# Shaping a minibinder against a 4Fe-4S dicluster protein

The target was a 4Fe-4S dicluster domain-containing protein from Bacillota, or possibly one domain of it. Its binding site combined an exposed strand edge with a hydrophobic patch of helices and loops, bordered by charged side chains.

Target sequence: MGLRGIKLEMNQDRCKGCELCTEACPREVLAMGNQINALGYRAAVAIAPERCTGCRACALVCPEVVFTIYKIA

The binder had 85 residues, forming a short strand and three helices.

Starting binder sequence: SPHVLMSEEMFEPFHARLRERVFKHLGIKDSPENEKIIYRVLRRAGKRYDKIAERDLDKSAEEVMRIFFNIAPDAIKDLKAEKNG

Predicted starting complex, target first:
Amino acid sequence: MGLRGIKLEMNQDRCKGCELCTEACPREVLAMGNQINALGYRAAVAIAPERCTGCRACALVCPEVVFTIYKIA
Amino acid sequence: SPHVLMSEEMFEPFHARLRERVFKHLGIKDSPENEKIIYRVLRRAGKRYDKIAERDLDKSAEEVMRIFFNIAPDAIKDLKAEKNG
Repeated sequence: MGLRGIKLEMNQDRCKGCELCTEACPREVLAMGNQINALGYRAAVAIAPERCTGCRACALVCPEVVFTIYKIA
Repeated sequence: SPHVLMSEEMFEPFHARLRERVFKHLGIKDSPENEKIIYRVLRRAGKRYDKIAERDLDKSAEEVMRIFFNIAPDAIKDLKAEKNG
């Protein structure tokens, strides 16, 4: 849960390990994980979800459409 | 209740259109050997978007997609210059 009521959800089994989201995130919310997903790739993980502002940069750059982002009242 | 800012349903057609635009603009086929071109365009567009990302927090999904699409042509142009240089 982010500071502004942002919830970041990830479909990690769609991830192919391109690292674009970790580079795009201005708040250092994301990093590459150490687990292999069902496709055989190291998927991105949310290491600091509380820092997420909901800017959507990660979703915009992700070619595999991993991210869903909500604002919670 | 939750307010959806971005979802897979919103983004699947967005990414399909962006992919189509990139290959059409570059005049090349959508094939496995050209897949890395998509990543390079997205990386450059992402860096340009990062400069304005937190400025747009209150914008709709449609508005931020439009902003990102307006950035993408510059990223494609930079990539063509590198490829030809």

Nothing was measured at the bench, and all structures and effects on binding were computed predictions.

## 1. Binder positions 1 and 61

Introducing methionine in place of Ser1 and glutamine in place of Ala61 was predicted to lower binding. Ser1 had grazed target Lys71 and Ala73, whereas methionine found no lasting partner. Position 61, in the third helix, brushed target Arg56 either way. These marginal contacts did not explain the loss.

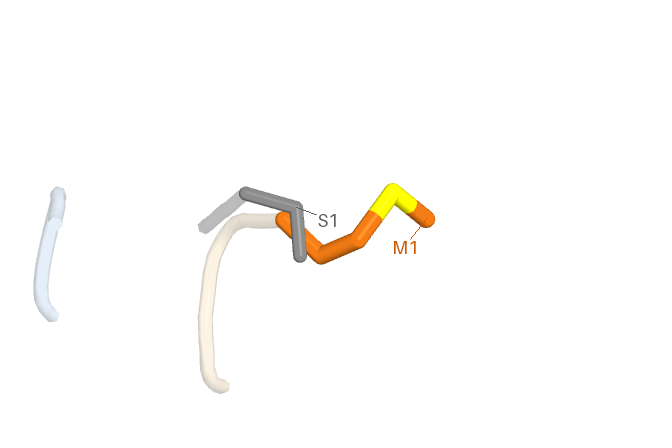
Methionine in place of Ser1, with the old side chain gray and the new one orange; target residues, blue in other close-ups, are too distant to appear. Each close-up shows one of several predicted models, with close polar atoms joined by dashes; the text counts only contacts that most of the models share.

## 2. Binder position 11

With leucine in place of Phe11, predicted binding went up. In the first helix, phenylalanine had rested against target Ala59, Leu60 and Val65, and leucine retained Ala59 and Val65. The smaller hydrophobic side chain may have fitted more comfortably despite its shorter reach. This design became the running best.

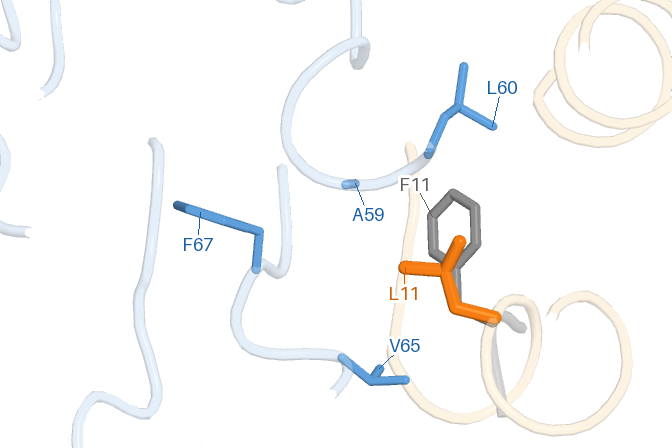
Leucine in place of Phe11, beside target Ala59, Leu60, Val65 and Phe67.

## 3. Binder positions 42 and 50

Introduced into the running best, methionine in place of Leu42 and asparagine in place of Asp50 produced no net change in modelled binding. In the second helix, Leu42's packing against target Leu20, Val61 and Pro63 gave way to glancing contacts, while Asn50 gained a hydrogen bond to the backbone of target Ala24. The effects may have cancelled, and neither edit was kept.

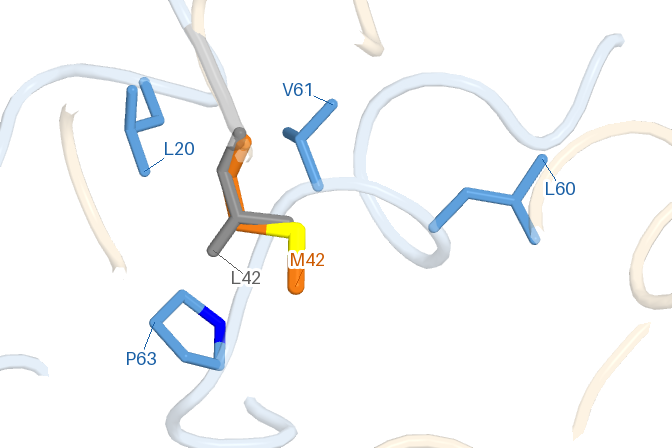
Methionine in place of Leu42, with target Leu20, Leu60, Val61 and Pro63.

## 4. Binder positions 3 and 5

Putting leucine in place of His3 and valine in place of Leu5 was predicted to leave binding intact. These strand positions kept their backbone hydrogen bonds to target Lys71 and Ile69, respectively. Strands pair through main-chain atoms, which probably explained the tolerance. The running best stood.

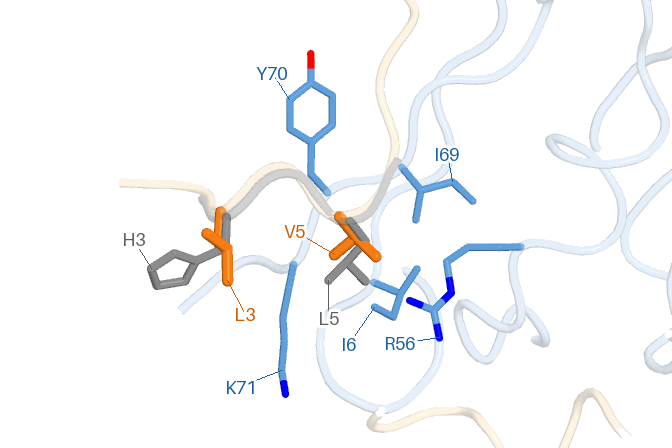
Leucine in place of His3 and valine in place of Leu5, near target Arg56, Ile69, Tyr70 and Lys71.

## 5. Binder positions 1 and 68

With phenylalanine in place of Ser1 and leucine in place of Phe68, computed binding fell sharply. Phe1 made no stable contact. In the third helix, Phe68 had covered target Leu60 and Val61, but leucine reached only Leu60. Poorer coverage of this hydrophobic patch was a plausible cause, although the edits were not separated.

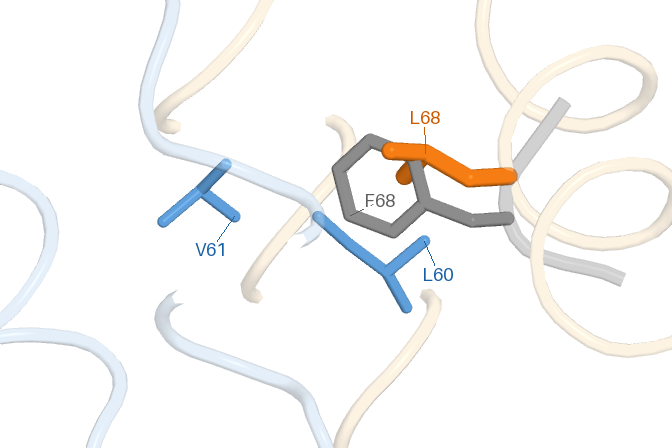
Leucine in place of Phe68, facing target Leu60 and Val61.

## 6. Binder positions 49 and 50

Tryptophan in place of Tyr49, together with tyrosine in place of Asp50, produced a predicted loss in binding. Tyr49 had hydrogen-bonded to the backbone of target Cys55 and lain against Ala57 and Leu60. Tryptophan, lacking the hydroxyl, lost that bond and met target Leu60 and Val61, while Tyr50 settled against target Ala24, Ala57 and Val61. Contacts shifted elsewhere too, suggesting that the adjacent large rings altered how the binder sat.

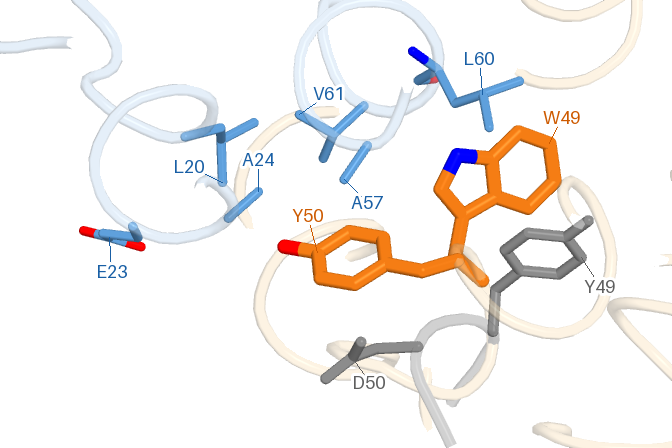
Tryptophan in place of Tyr49 and tyrosine in place of Asp50, near target Ala24, Ala57, Leu60 and Val61, with the old binder overlaid on the new pose.

## 7. Binder position 50

Introducing tyrosine in place of Asp50 alone was predicted to raise binding. Aspartate had only skimmed target Ala24, Cys25 and Pro26, whereas the ring packed against them, probably suiting this nonpolar surface better than a charge. Binder Tyr39 also gained a hydrogen bond to target Glu64. The edit joined Leu11 in the running best, and the comparison implicated Trp49 in the previous loss.

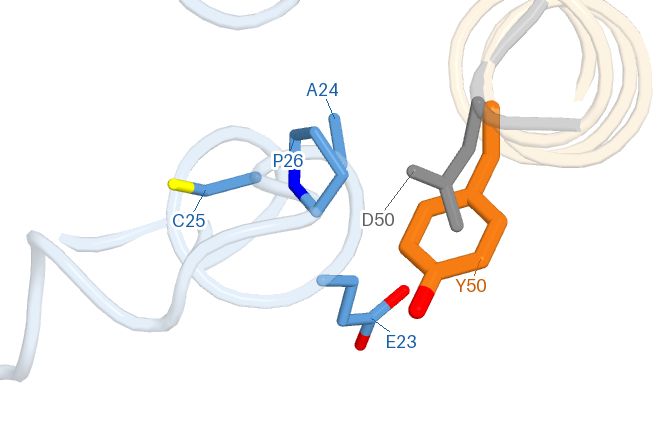
Tyrosine in place of Asp50, beside target Glu23, Ala24, Cys25 and Pro26.

## 8. Binder positions 5 and 56

With aspartate in place of Leu5 and leucine in place of Asp56, predicted binding dropped steeply. Leu5 had nestled among target Arg56, Ile69, Tyr70 and Lys71, and the loop backbone at Asp56 had bonded to target Arg56. The variant could not be placed reliably on the target, so its contacts offered no explanation.

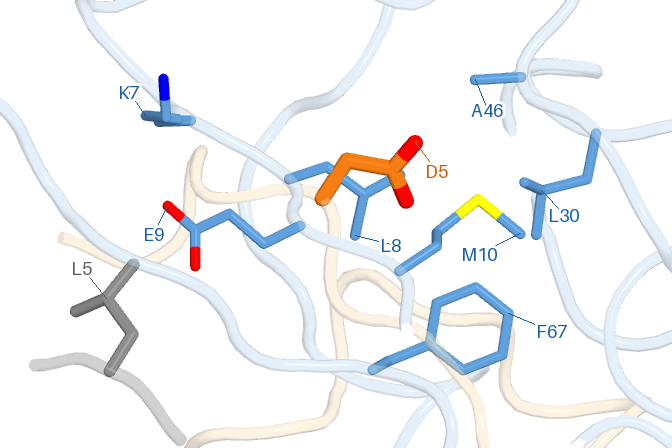
Aspartate in place of Leu5, overlaid on the earlier pose, with target residues including Lys7, Leu8, Glu9 and Met10.

## 9. Binder positions 5 and 42

Added to the running best, aspartate in place of Leu5 and lysine in place of Leu42 produced a large loss in modelled binding. Asp5 held no steady contact, and Lys42 kept target Pro63 but lost Leu20 and Val61. Burying a charge among those hydrophobic residues was probably costly, though either edit could have contributed.

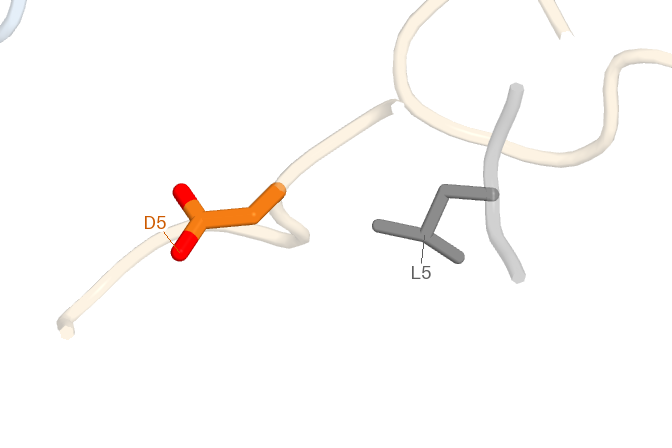
Aspartate in place of Leu5, with the old binder overlaid on the new pose and no target residue near enough to draw.

## 10. Binder positions 5 and 25

Introducing aspartate in place of Leu5 and glutamate in place of His25 was predicted to leave binding about the same. Here Asp5 preserved the strand pairing and formed salt bridges with target Arg56 and Lys71, perhaps offsetting lost hydrophobic packing. Position 25 lay outside the interface. Aspartate could therefore be accommodated, which cast more suspicion on Lys42 in design 9. Neither edit was carried forward.

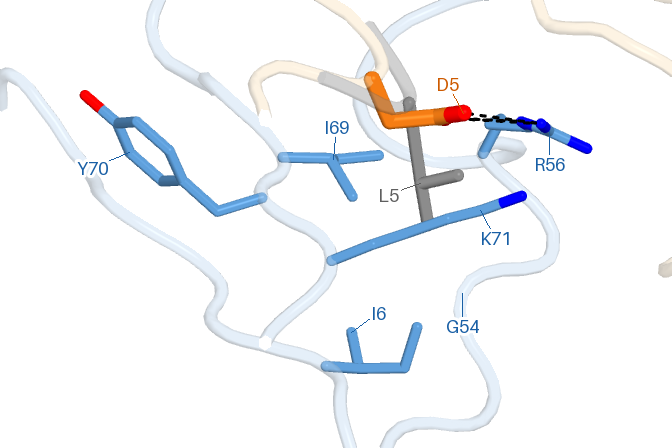
Aspartate in place of Leu5, among target Arg56, Ile69, Tyr70 and Lys71.

## 11. Binder position 39

With methionine in place of Tyr39, computed binding went down greatly. From the second helix, tyrosine had pressed against target Cys18 and Pro63 and hydrogen-bonded to Glu64. Methionine has neither ring nor hydroxyl, and the variant had no dependable docking position, suggesting that Tyr39 served as an anchor.

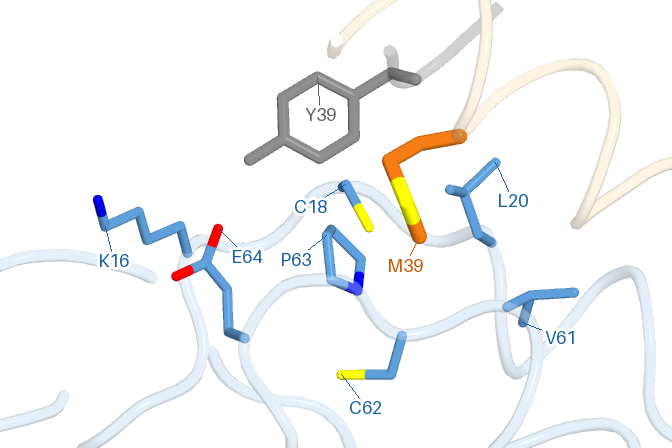
Methionine in place of Tyr39, overlaid on the earlier pose near target Cys18, Pro63 and Glu64.

## 12. Binder position 2

Leucine in place of Pro2 produced no net change in predicted binding. Proline had lightly touched target Lys71 and Ile72. Leucine packed against target Tyr70 and Ile72, and binder Ser1 gained a backbone bond to target Ala73. Contacts between mobile chain ends may have been worth little, and the edit was not retained.

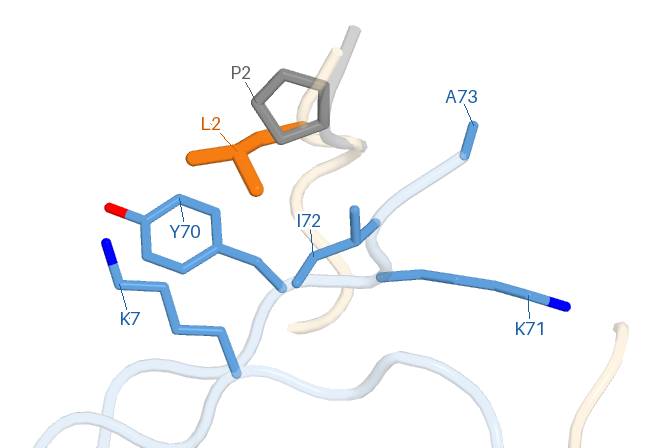
Leucine in place of Pro2, near target Tyr70, Lys71, Ile72 and Ala73.

## 13. Binder position 4

Introducing tyrosine in place of Val4 was expected to leave binding intact. The ring kept valine's contact with target Tyr70 and added Thr68, but binder Leu5 lost its own contact with that tyrosine. The trade appeared even, and the running best was unchanged.

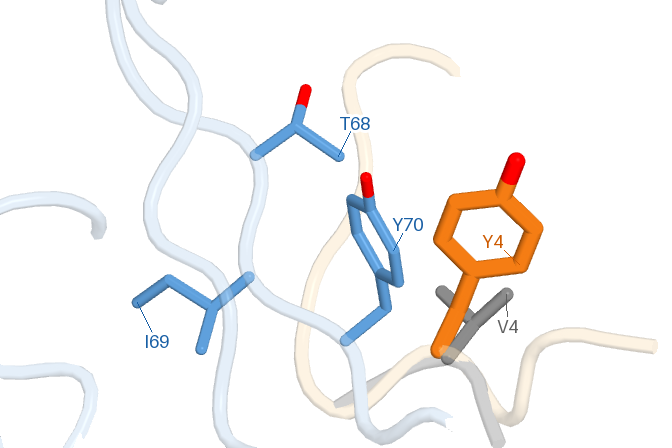
Tyrosine in place of Val4, alongside target Thr68, Ile69 and Tyr70.

## 14. Binder position 46

With tryptophan in place of Gly46, modelled binding went down. Glycine, in the second helix, had scarcely reached target Val61, while tryptophan engaged Ala24, Ala57 and Val61. However, binder Tyr39, Leu42 and Tyr49 lost their respective contacts with target Glu64, Val61 and Ala57. The bulky ring seemed to gain its place at its neighbours' expense.

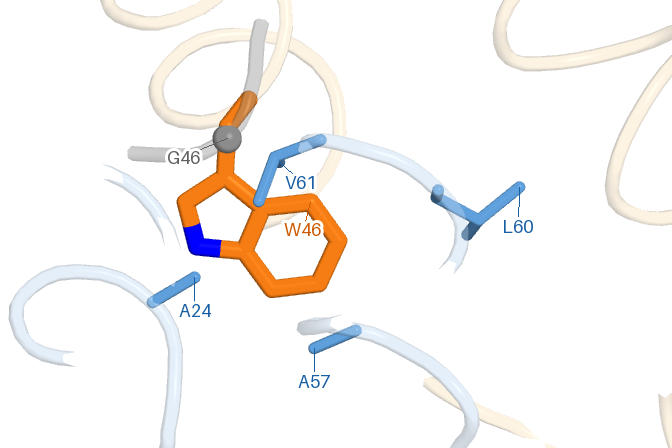
Tryptophan in place of Gly46, facing target Ala24, Ala57, Leu60 and Val61.

## 15. Binder position 1

Introduced into the running best, glutamate in place of Ser1 produced a predicted loss in binding. A faint contact with target Ala73 was exchanged for one with Lys71, which did not account for the result.

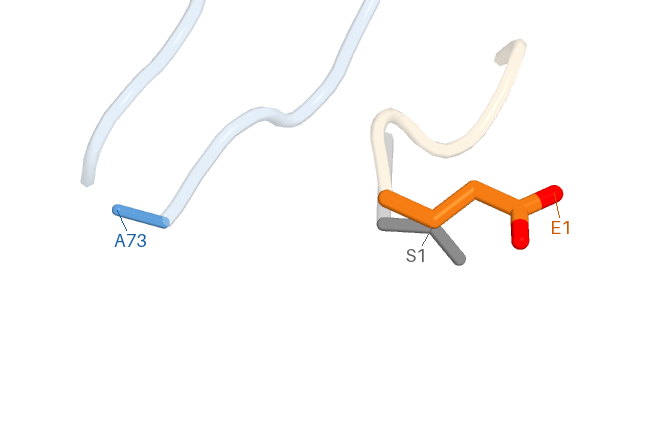
Glutamate in place of Ser1, near target Ala73.

## 16. Binder positions 56 and 73

Introducing leucine in place of both Asp56 and Pro73 was predicted to raise binding. Leu56 kept the backbone bond to target Arg56, and position 73 stayed off the interface. Binder Tyr39 and Leu57 lost hydrogen bonds to target Glu64 and Arg56, respectively, so the contacts did not explain the gain. Removing proline may have steadied the third helix, but neither edit was tested alone. Both entered the running best.

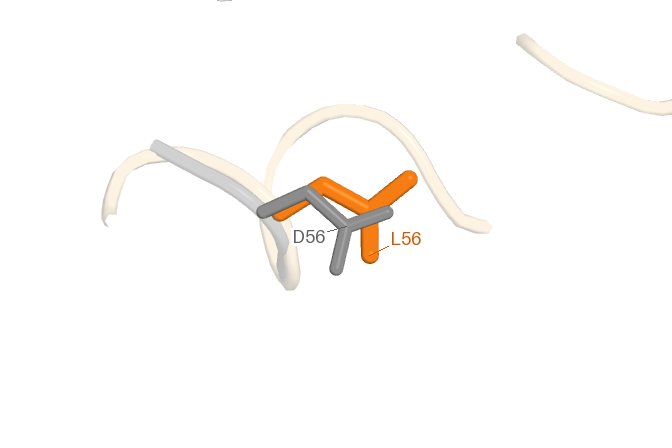
Leucine in place of Asp56, with no target residue within drawing distance.

## 17. Binder position 57

With tyrosine in place of Leu57, predicted binding stayed put. The loop leucine had leaned on target Thr53 and Cys55, whereas tyrosine merely grazed Arg56. Binder Tyr49 regained its bond to the backbone of target Cys55, perhaps compensating for this and other lost contacts. Leucine was retained.

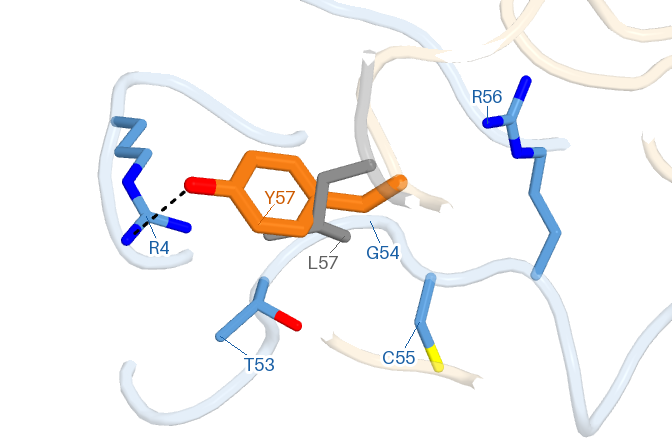
Tyrosine in place of Leu57, beside target Thr53, Gly54, Cys55 and Arg56.

## 18. Binder positions 5 and 38

Aspartate in place of Leu5, with leucine in place of Ile38, produced no net change in computed binding. Asp5 again exchanged some packing for salt bridges to target Arg56 and Lys71, and either residue at position 38 only brushed target Pro63. Asp5 and Leu56 had fared badly together in design 8, so their effect apparently depended on the surrounding sequence. Neither new edit was kept.

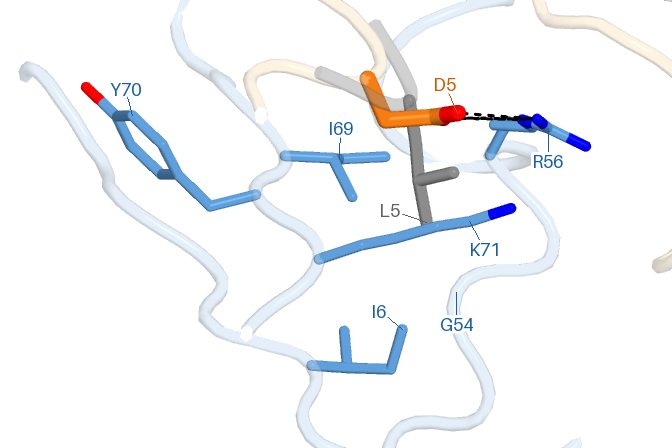
Aspartate in place of Leu5, with target Arg56, Ile69, Tyr70 and Lys71.

## What the target wants from a binder

Design 16 was the overall best, carrying Leu11, Tyr50, Leu56 and Leu73. Its interface was modelled with confidence, and its predicted binding was far better than that of the start.

Final binder sequence: SPHVLMSEEMLEPFHARLRERVFKHLGIKDSPENEKIIYRVLRRAGKRYYKIAERLLDKSAEEVMRIFFNIALDAIKDLKAEKNG

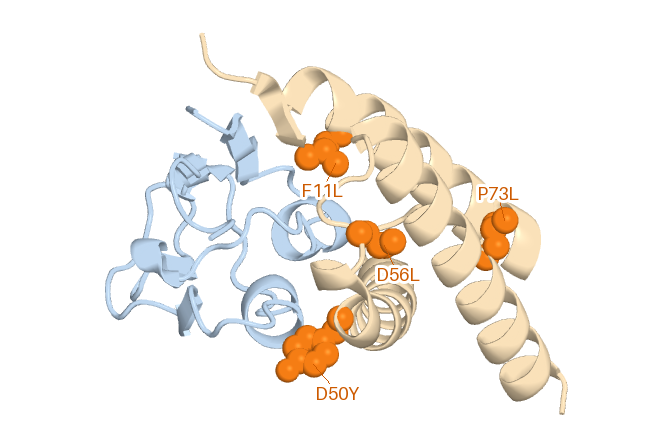
The final complex, with the target pale blue, the binder pale orange and side chains that differ from the start as orange spheres.

The predictions favored hydrophobic cover over the target surface around Leu20, Ala59, Leu60, Val61 and Pro63. On the binder, that meant leucine at 11 and tyrosine at 39, with paired edits also supporting leucine at 42 and phenylalanine at 68. Tyrosine was preferred to tryptophan at 49, and to aspartate at 50, opposite target Ala24 to Pro26.

Binder positions 3 to 6 paired with the target strand through their backbone and accepted several side chains. Around the rim, binder Glu8 and Glu12 formed salt bridges with target Arg14, Arg43 with target Glu23, and Glu54 with target Arg27, although no edit tested them. Leucines at binder positions 56 and 73 were favored as a pair.

The predictions argued against bulk at binder position 46, removal of the ring at 39 and, less certainly, a charge at 42. Every design that replaced Ser1 also fared worse, for reasons the contacts did not reveal.